# Fitting a helical minibinder to a bacterial DUF4440 protein

This site on a bacterial DUF4440 domain-containing protein posed a mixed chemical problem. A binder had to cover aromatic rings, a helix face with exposed glycines and a proline-bearing loop, while accommodating an arginine and several polar groups among them.

Target sequence: MNQSTEAAKIPMRFQEAWNTHDMDAFGRLFHPDATFVNRFGSYWRGVNQIVTGHTGIHATIYRDSTLENDAPDVDTIADNAAILHFWSRLSAGDAHPAGPHQIDTLILAVVTLREGEWRIQALENVTLTNPMTGAVRLRS

Starting binder: RSFAERARRYLARFLESDDEDEKKEIMKELIEDFRKNGIRTPENRDALEQALQLMIVEFLRKR

Predicted complex (target, then binder):
Amino acid sequence: MNQSTEAAKIPMRFQEAWNTHDMDAFGRLFHPDATFVNRFGSYWRGVNQIVTGHTGIHATIYRDSTLENDAPDVDTIADNAAILHFWSRLSAGDAHPAGPHQIDTLILAVVTLREGEWRIQALENVTLTNPMTGAVRLRS
Amino acid sequence: RSFAERARRYLARFLESDDEDEKKEIMKELIEDFRKNGIRTPENRDALEQALQLMIVEFLRKR
């Protein structure tokens, strides 16, 4: 019971790790064998690749960025597994070459309980786009 | 040639290069092209972001 409410906290933990730009905290969100697909289709297998994939952008173009995540839709699929969907807004700052801007994505995360810890087992991140043109857009 | 097409070409040149200084110059060219040619649509920002993010990840990757 308390363990499924811990799964629902993962979007907030993700946001906190992102906003501190703490890559050790970011890595602790994931099981060692987790997978991650970013919004461009980069596919990382294992926590080391996931952290390596984020370290550079958090040191450079996203070092002053913030993430704002909504509370998730939670679909419990087993005592030890849930699917989360949550909206995420990334605010890029002055460190980004394009200047400040926002990007909205829908994140799907499969989260599992292993060794007493709920962590991300798989994550895919989908940019909100206009289906007629393919252009990125924000939620209204 | 659209910015999105040019961004893909910068990325391809970047990935094919084995020279660290050349890779840095290609990233700079991408950013300068974006800033100089001036149409800051969401489409062009996304094209810049896609290419630049992949370049940054690849440039800083440890084997």

All structures and effects on binding were computed, not measured. The binder began with its third helix lying along the site and its second helix touching the target's P97 and A98. Each variant was built on the running best and compared with it; swaps always refer to binder residues.

## R45->Y and Q53->E

This pair was expected to hurt binding. In helix 3, Y45 kept the arginine's contact with target A98 but lost target H101, while E53 traded a hydrogen bond to target N38 for one to Y62. Binder E49 gained a salt bridge to target R39, but the new contacts apparently did not cover the cost.

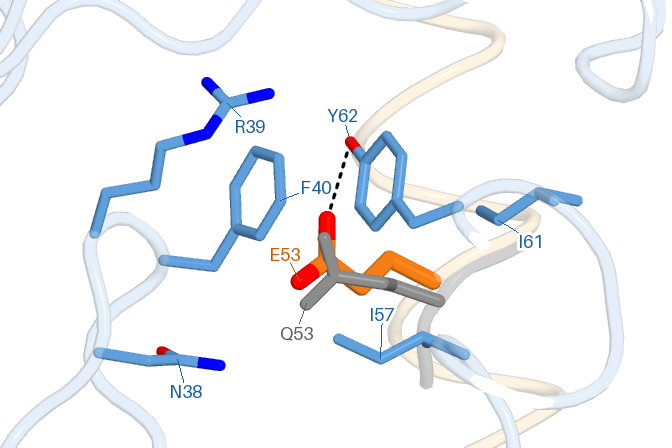
Q53->E is shown near target N38, F40 and Y62, with the old side chain gray, the new one orange and target residues blue. In every panel, a dashed line is a polar contact in that particular model; the description keeps to bonds found in a majority of the models.

## F34->K, P42->R and I56->M

These swaps were expected to hurt badly, and the binder could not be placed reliably. Binder F34 had rested on target A98 and I56 on target G56 and I61, whereas P42 had only grazed target V136. Replacing a nonpolar ring with a charged lysine may have been costly, but no dependable model showed the cause.

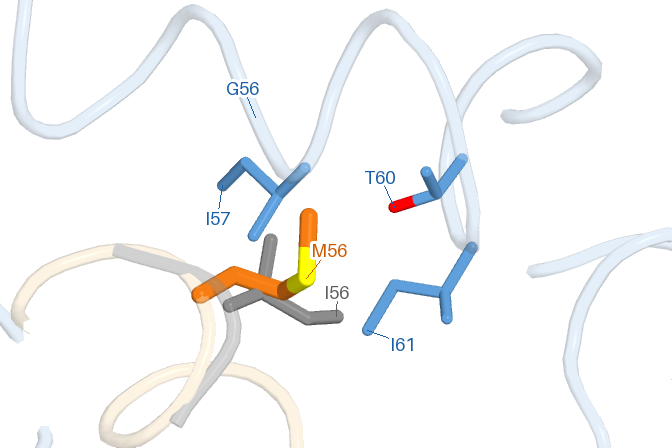
I56->M is shown beside target G56, I57, T60 and I61.

## P42->Y, I56->T and L60->F

The prediction was that this trio would hurt. Y42 and F60 turned glancing contacts into packing against target V136 and G56, respectively. The smaller, more polar T56 kept target G56 but lost I61, a nonpolar contact that may have mattered more than those gains.

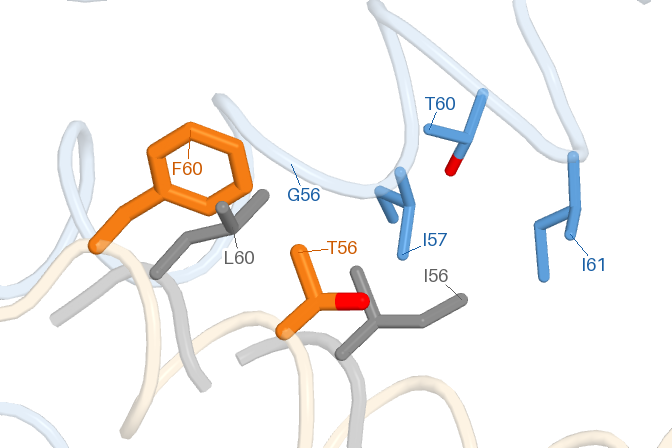
I56->T and L60->F are shown near target G56 and I61.

## F34->A, E43->S and D46->A

Trimming these side chains was expected to hurt severely, leaving no trustworthy arrangement of the complex. The swaps removed the ring against target A98, the glutamate against target A135 and the carboxylate paired with target R39. Any of these losses could have contributed.

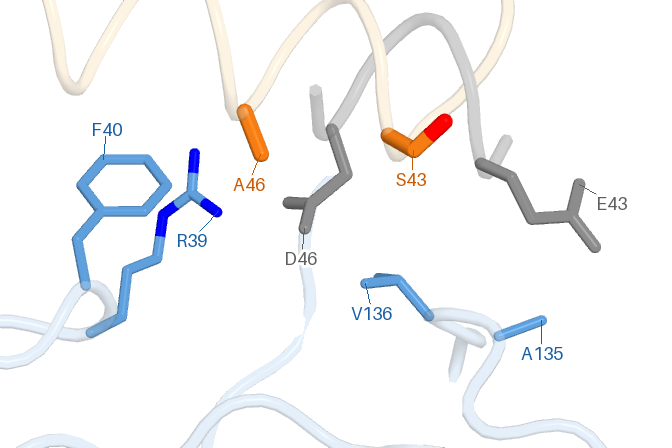
D46->A and E43->S are shown near target R39, A135 and V136.

## R35->M, D46->N and Q50->K

This variant was also expected to hurt. M35 gave up the arginine's hydrogen bond to the backbone of target P97, and N46 reduced the salt bridge with target R39 to a hydrogen bond. K50 still lay against target F40. Binder E49 shifted toward target R39 and H101, abandoning F40 and its hydrogen bonds to Y62 and H96. Removing an acid and adding a lysine near an arginine was plausibly unfavorable.

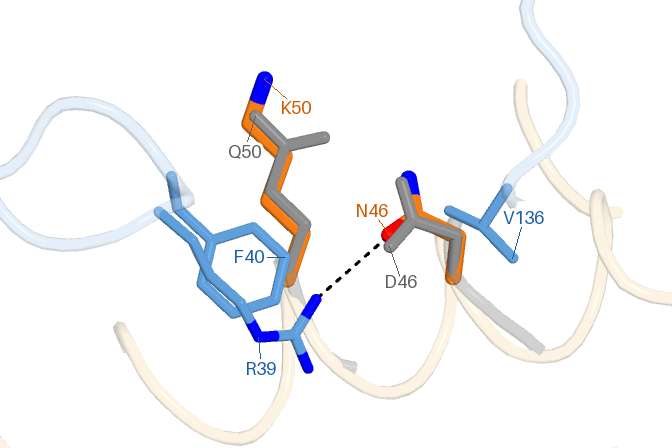
D46->N and Q50->K are shown with target R39, F40 and V136.

## D46->E and Q53->H

Together these were expected to help, and both were carried forward. The longer E46 preserved the salt bridge to target R39 and the contact with V136. H53 still leaned on target F40 and I57, although glutamine's hydrogen bond to N38 disappeared. A flat imidazole might suit those nonpolar neighbors, but the contacts alone did not explain the gain.

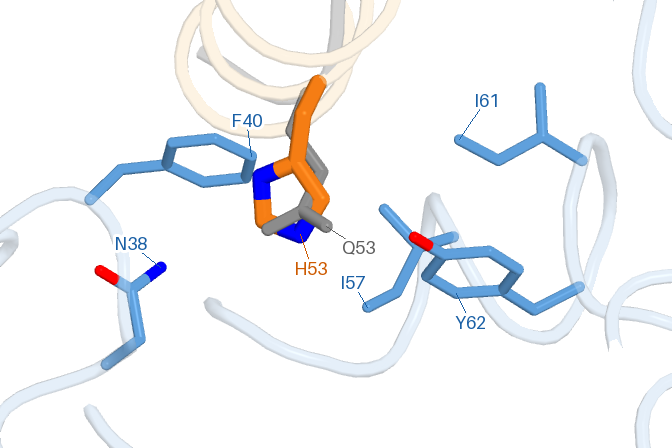
Q53->H is shown among target N38, F40 and I57.

## I31->Y, L48->I and H53->Q

These changes were expected to hurt. In helix 2, Y31 kept target P97 and added I61 and a hydrogen bond to the A95 backbone, while in helix 3 Q53 retained target F40 and I57. However, L48 had sat firmly on target P97 and A98, and I48 merely brushed H96 and P97. Branching closer to the backbone may have fitted this loop poorly. Binder I56 also lost target I61.

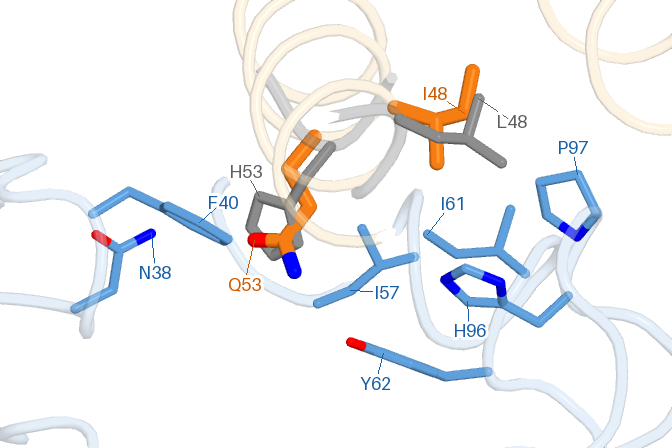
H53->Q and L48->I are shown near target F40, I57, H96 and P97.

## E49->D, Q50->Y and V57->Y

This combination was expected to help and became the running best. The shorter D49 formed a salt bridge with target R39 while keeping the contact with F40 and the hydrogen bonds to Y62 and H96, so one carboxylate served both charged and neutral partners. Y50 set a ring against target F40, and Y57 extended valine's contact with target G53 to T52. Binder L52 also reached target I61. The credit could not be divided among the swaps.

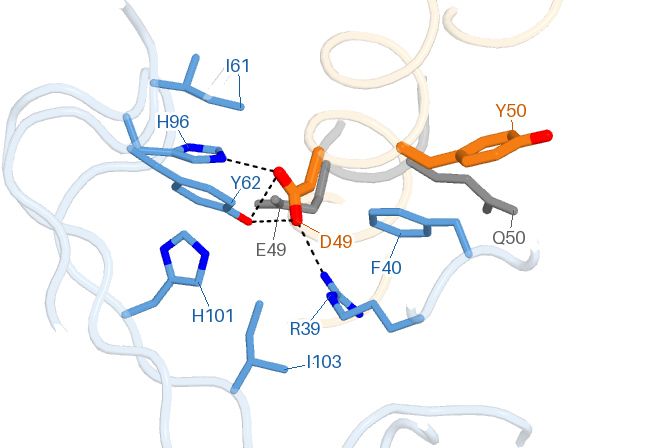
E49->D and Q50->Y are shown with target R39, F40, Y62 and H96.

## D49->R and I56->T

Here the swaps were expected to hurt greatly. R49 brought a positive charge close to target R39 and lost the aspartate's salt bridge and hydrogen bonds. T56 touched target I57 instead of G56 and I61, and binder F34 and R45 both came away from target A98. Repulsion was a likely contributor, although the threonine could have added to the damage.

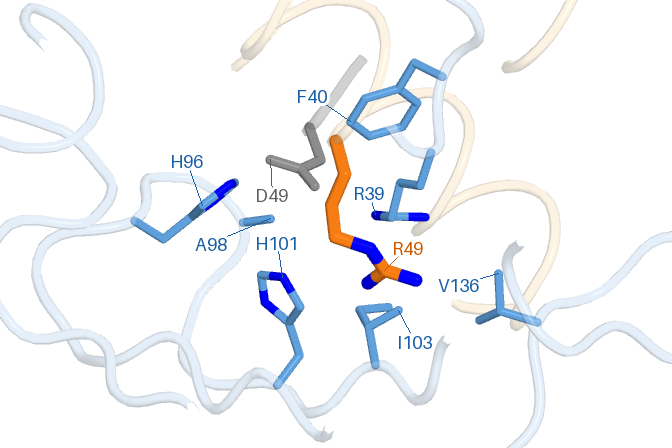
D49->R is shown near target R39, H96 and H101.

## D21->E, H53->Q and Y57->A

This set was expected to hurt. Position 21, in helix 2, had no persistent target contact with either acid. Q53 kept target F40 and I57 and hydrogen-bonded to Y62, which the histidine had rested against. A57 was too short to hold target T52 and G53, and binder L52 lost target I61, so reduced packing seemed the likeliest explanation.

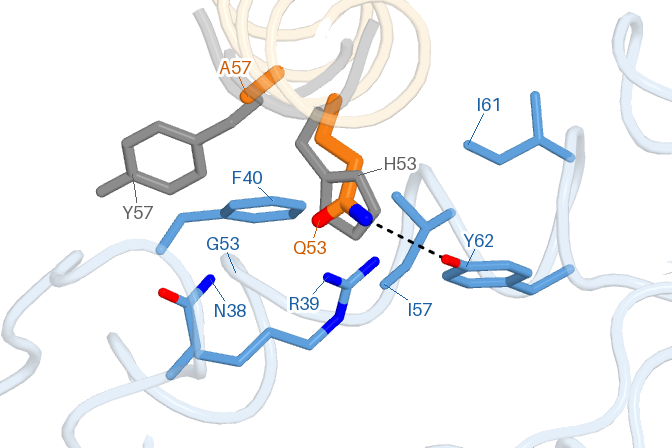
H53->Q and Y57->A are shown near target G53, I57 and Y62.

## R40->P, L52->I and Y57->E

These swaps, too, were expected to hurt. In the binder's loop, P40 lost the arginine's faint contact with target P97 and A98. I52 kept target I61 but let go of P97. E57 left target T52 and G53 to lie against W44 and hydrogen-bond with N38 and S42. Those bonds may not have repaid the lost packing and the cost of stripping water from a carboxylate.

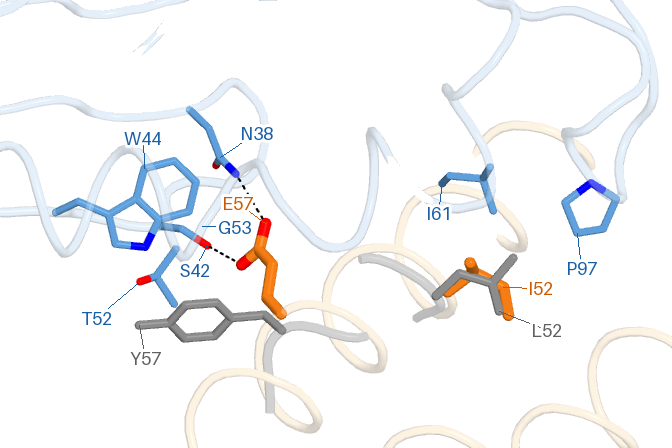
Y57->E and L52->I are shown with target N38, S42, W44, I61 and P97.

## P42->N, E46->D and D49->G

This variant was expected to hurt substantially. N42 gained a hydrogen bond to the backbone of target V136, and D46 maintained the salt bridge to R39. G49, however, lost the aspartate's bonds to target R39, Y62 and H96 and scarcely met F40. That loss, perhaps compounded by glycine's tendency to loosen a helix, was the most plausible cause.

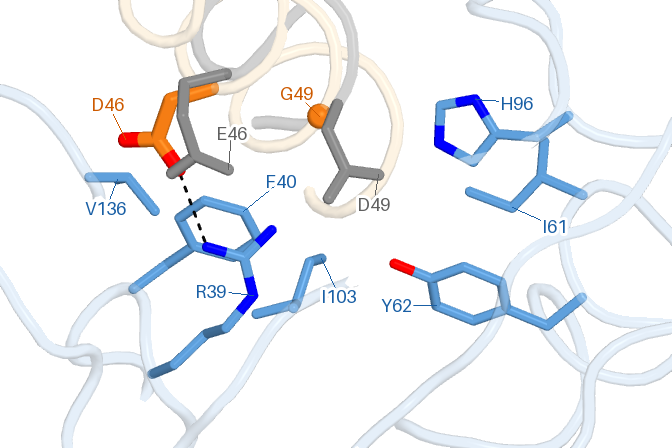
D49->G and E46->D are shown near target R39, Y62, H96 and V136.

## F34->Y, E43->R and L60->M

These were expected to help, and all three joined the running best. Y34 kept a ring on target A98, while position 43 had no stable target contact before or after. Where leucine had only skimmed target G56, M60 settled on T55 and G56; its flexible chain may have suited the shallow surface left by glycine. Binder I56 also gained target I57, and binder Y57 gained target W44.

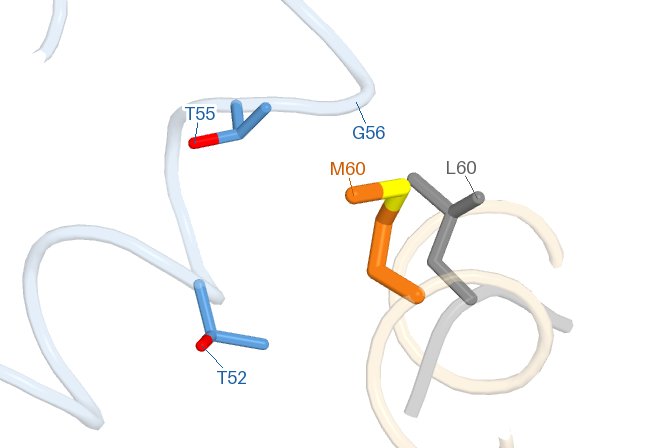
L60->M is shown beside target T52, T55 and G56.

## R45->H, D49->E and L54->F

The model indicated that these swaps would hurt. H45 hydrogen-bonded to target H101 but lost A98, and F54 lost leucine's marginal contact with target S42. E49 kept the hydrogen bonds to target Y62 and H96 without the salt bridge to R39, suggesting that aspartate's length fitted better. Binder L48 and L52 also lost target A98 and I61, respectively.

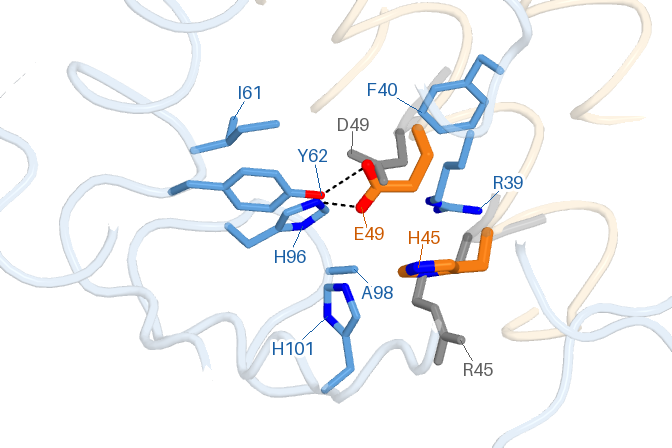
D49->E and R45->H are shown with target R39, Y62, H96, A98 and H101.

## L48->W, L52->D and R61->F

This trio was expected to hurt heavily and yielded no credible binding position. The leucines had covered target P97, A98 and I61, while binder R61 had only grazed target T52. A bulky indole and a charge on that nonpolar patch were reasonable suspects, though neither was tested alone.

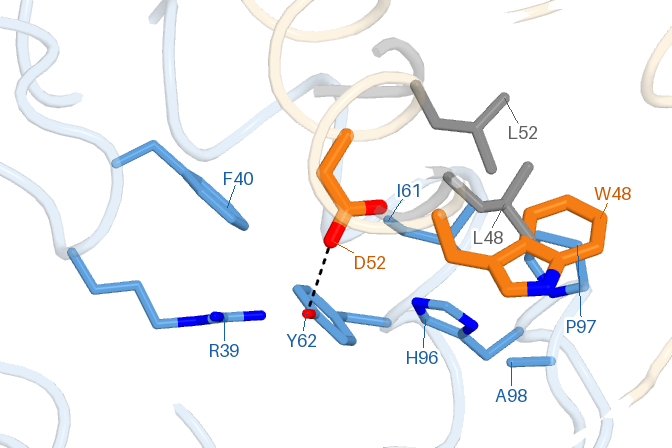
L52->D and L48->W are shown near target I61, P97 and A98.

## R45->V and H53->Q

This pair was expected to make little difference, so the running best stayed. V45 touched target A98 and H101 as arginine had, suggesting that a positive charge was dispensable there. Q53 retained target F40, I57 and Y62 and added a hydrogen bond to Y62. Binder R40 gained hydrogen bonds to the target backbone at A98 and P100 while binder D49 lost target F40, so opposing effects may have cancelled.

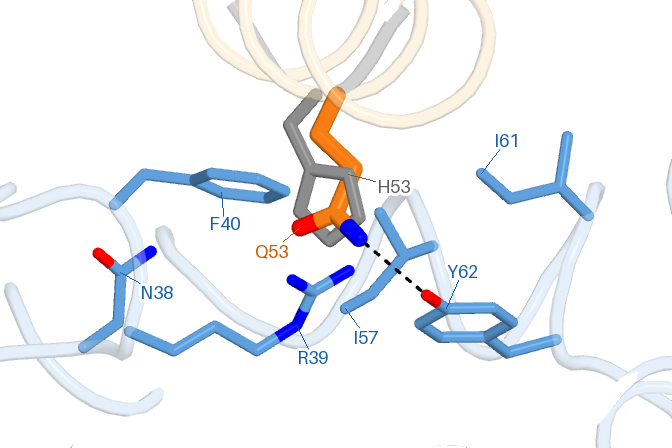
H53->Q is shown among target F40, I57 and Y62.

## The final design

The best design overall carried F34->Y, E43->R, D46->E, E49->D, Q50->Y, Q53->H, V57->Y and L60->M. Its interface was modelled with confidence, and it was predicted to bind far better than the starting design.

Final binder: RSFAERARRYLARFLESDDEDEKKEIMKELIEDYRKNGIRTPRNREALDYALHLMIYEFMRKR

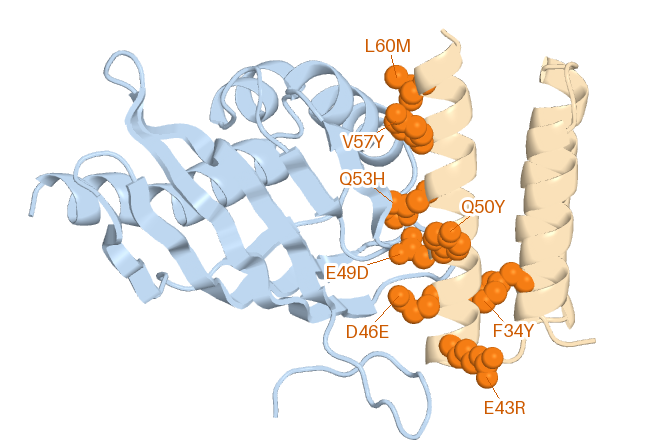
The whole final complex is shown with the target pale blue, the binder pale orange and the changed side chains as orange spheres.

## What this target wants

The predictions favored acids at binder positions 46 and 49, facing target R39, especially an aspartate at 49 that also reached target Y62 and H96. Around them, they favored nonpolar cover: binder I31, an aromatic ring at 34, and leucines at 48 and 52 over target P97, A98 and I61. Binder Y50 and H53 lay against target F40, while binder I56, Y57 and M60 covered the glycine-bearing helix. Binder positions 45 and 53 seemed more tolerant, accepting valine and glutamine together.

Because swaps came in groups, these preferences remained inferences. The predictions argued against arginine or glycine at binder position 49, removing the acid at 46, losing the ring at 34, replacing the leucines at 48 and 52, and small or charged substitutes at 56 and 57. Extra hydrogen bonds seldom appeared to compensate for lost packing.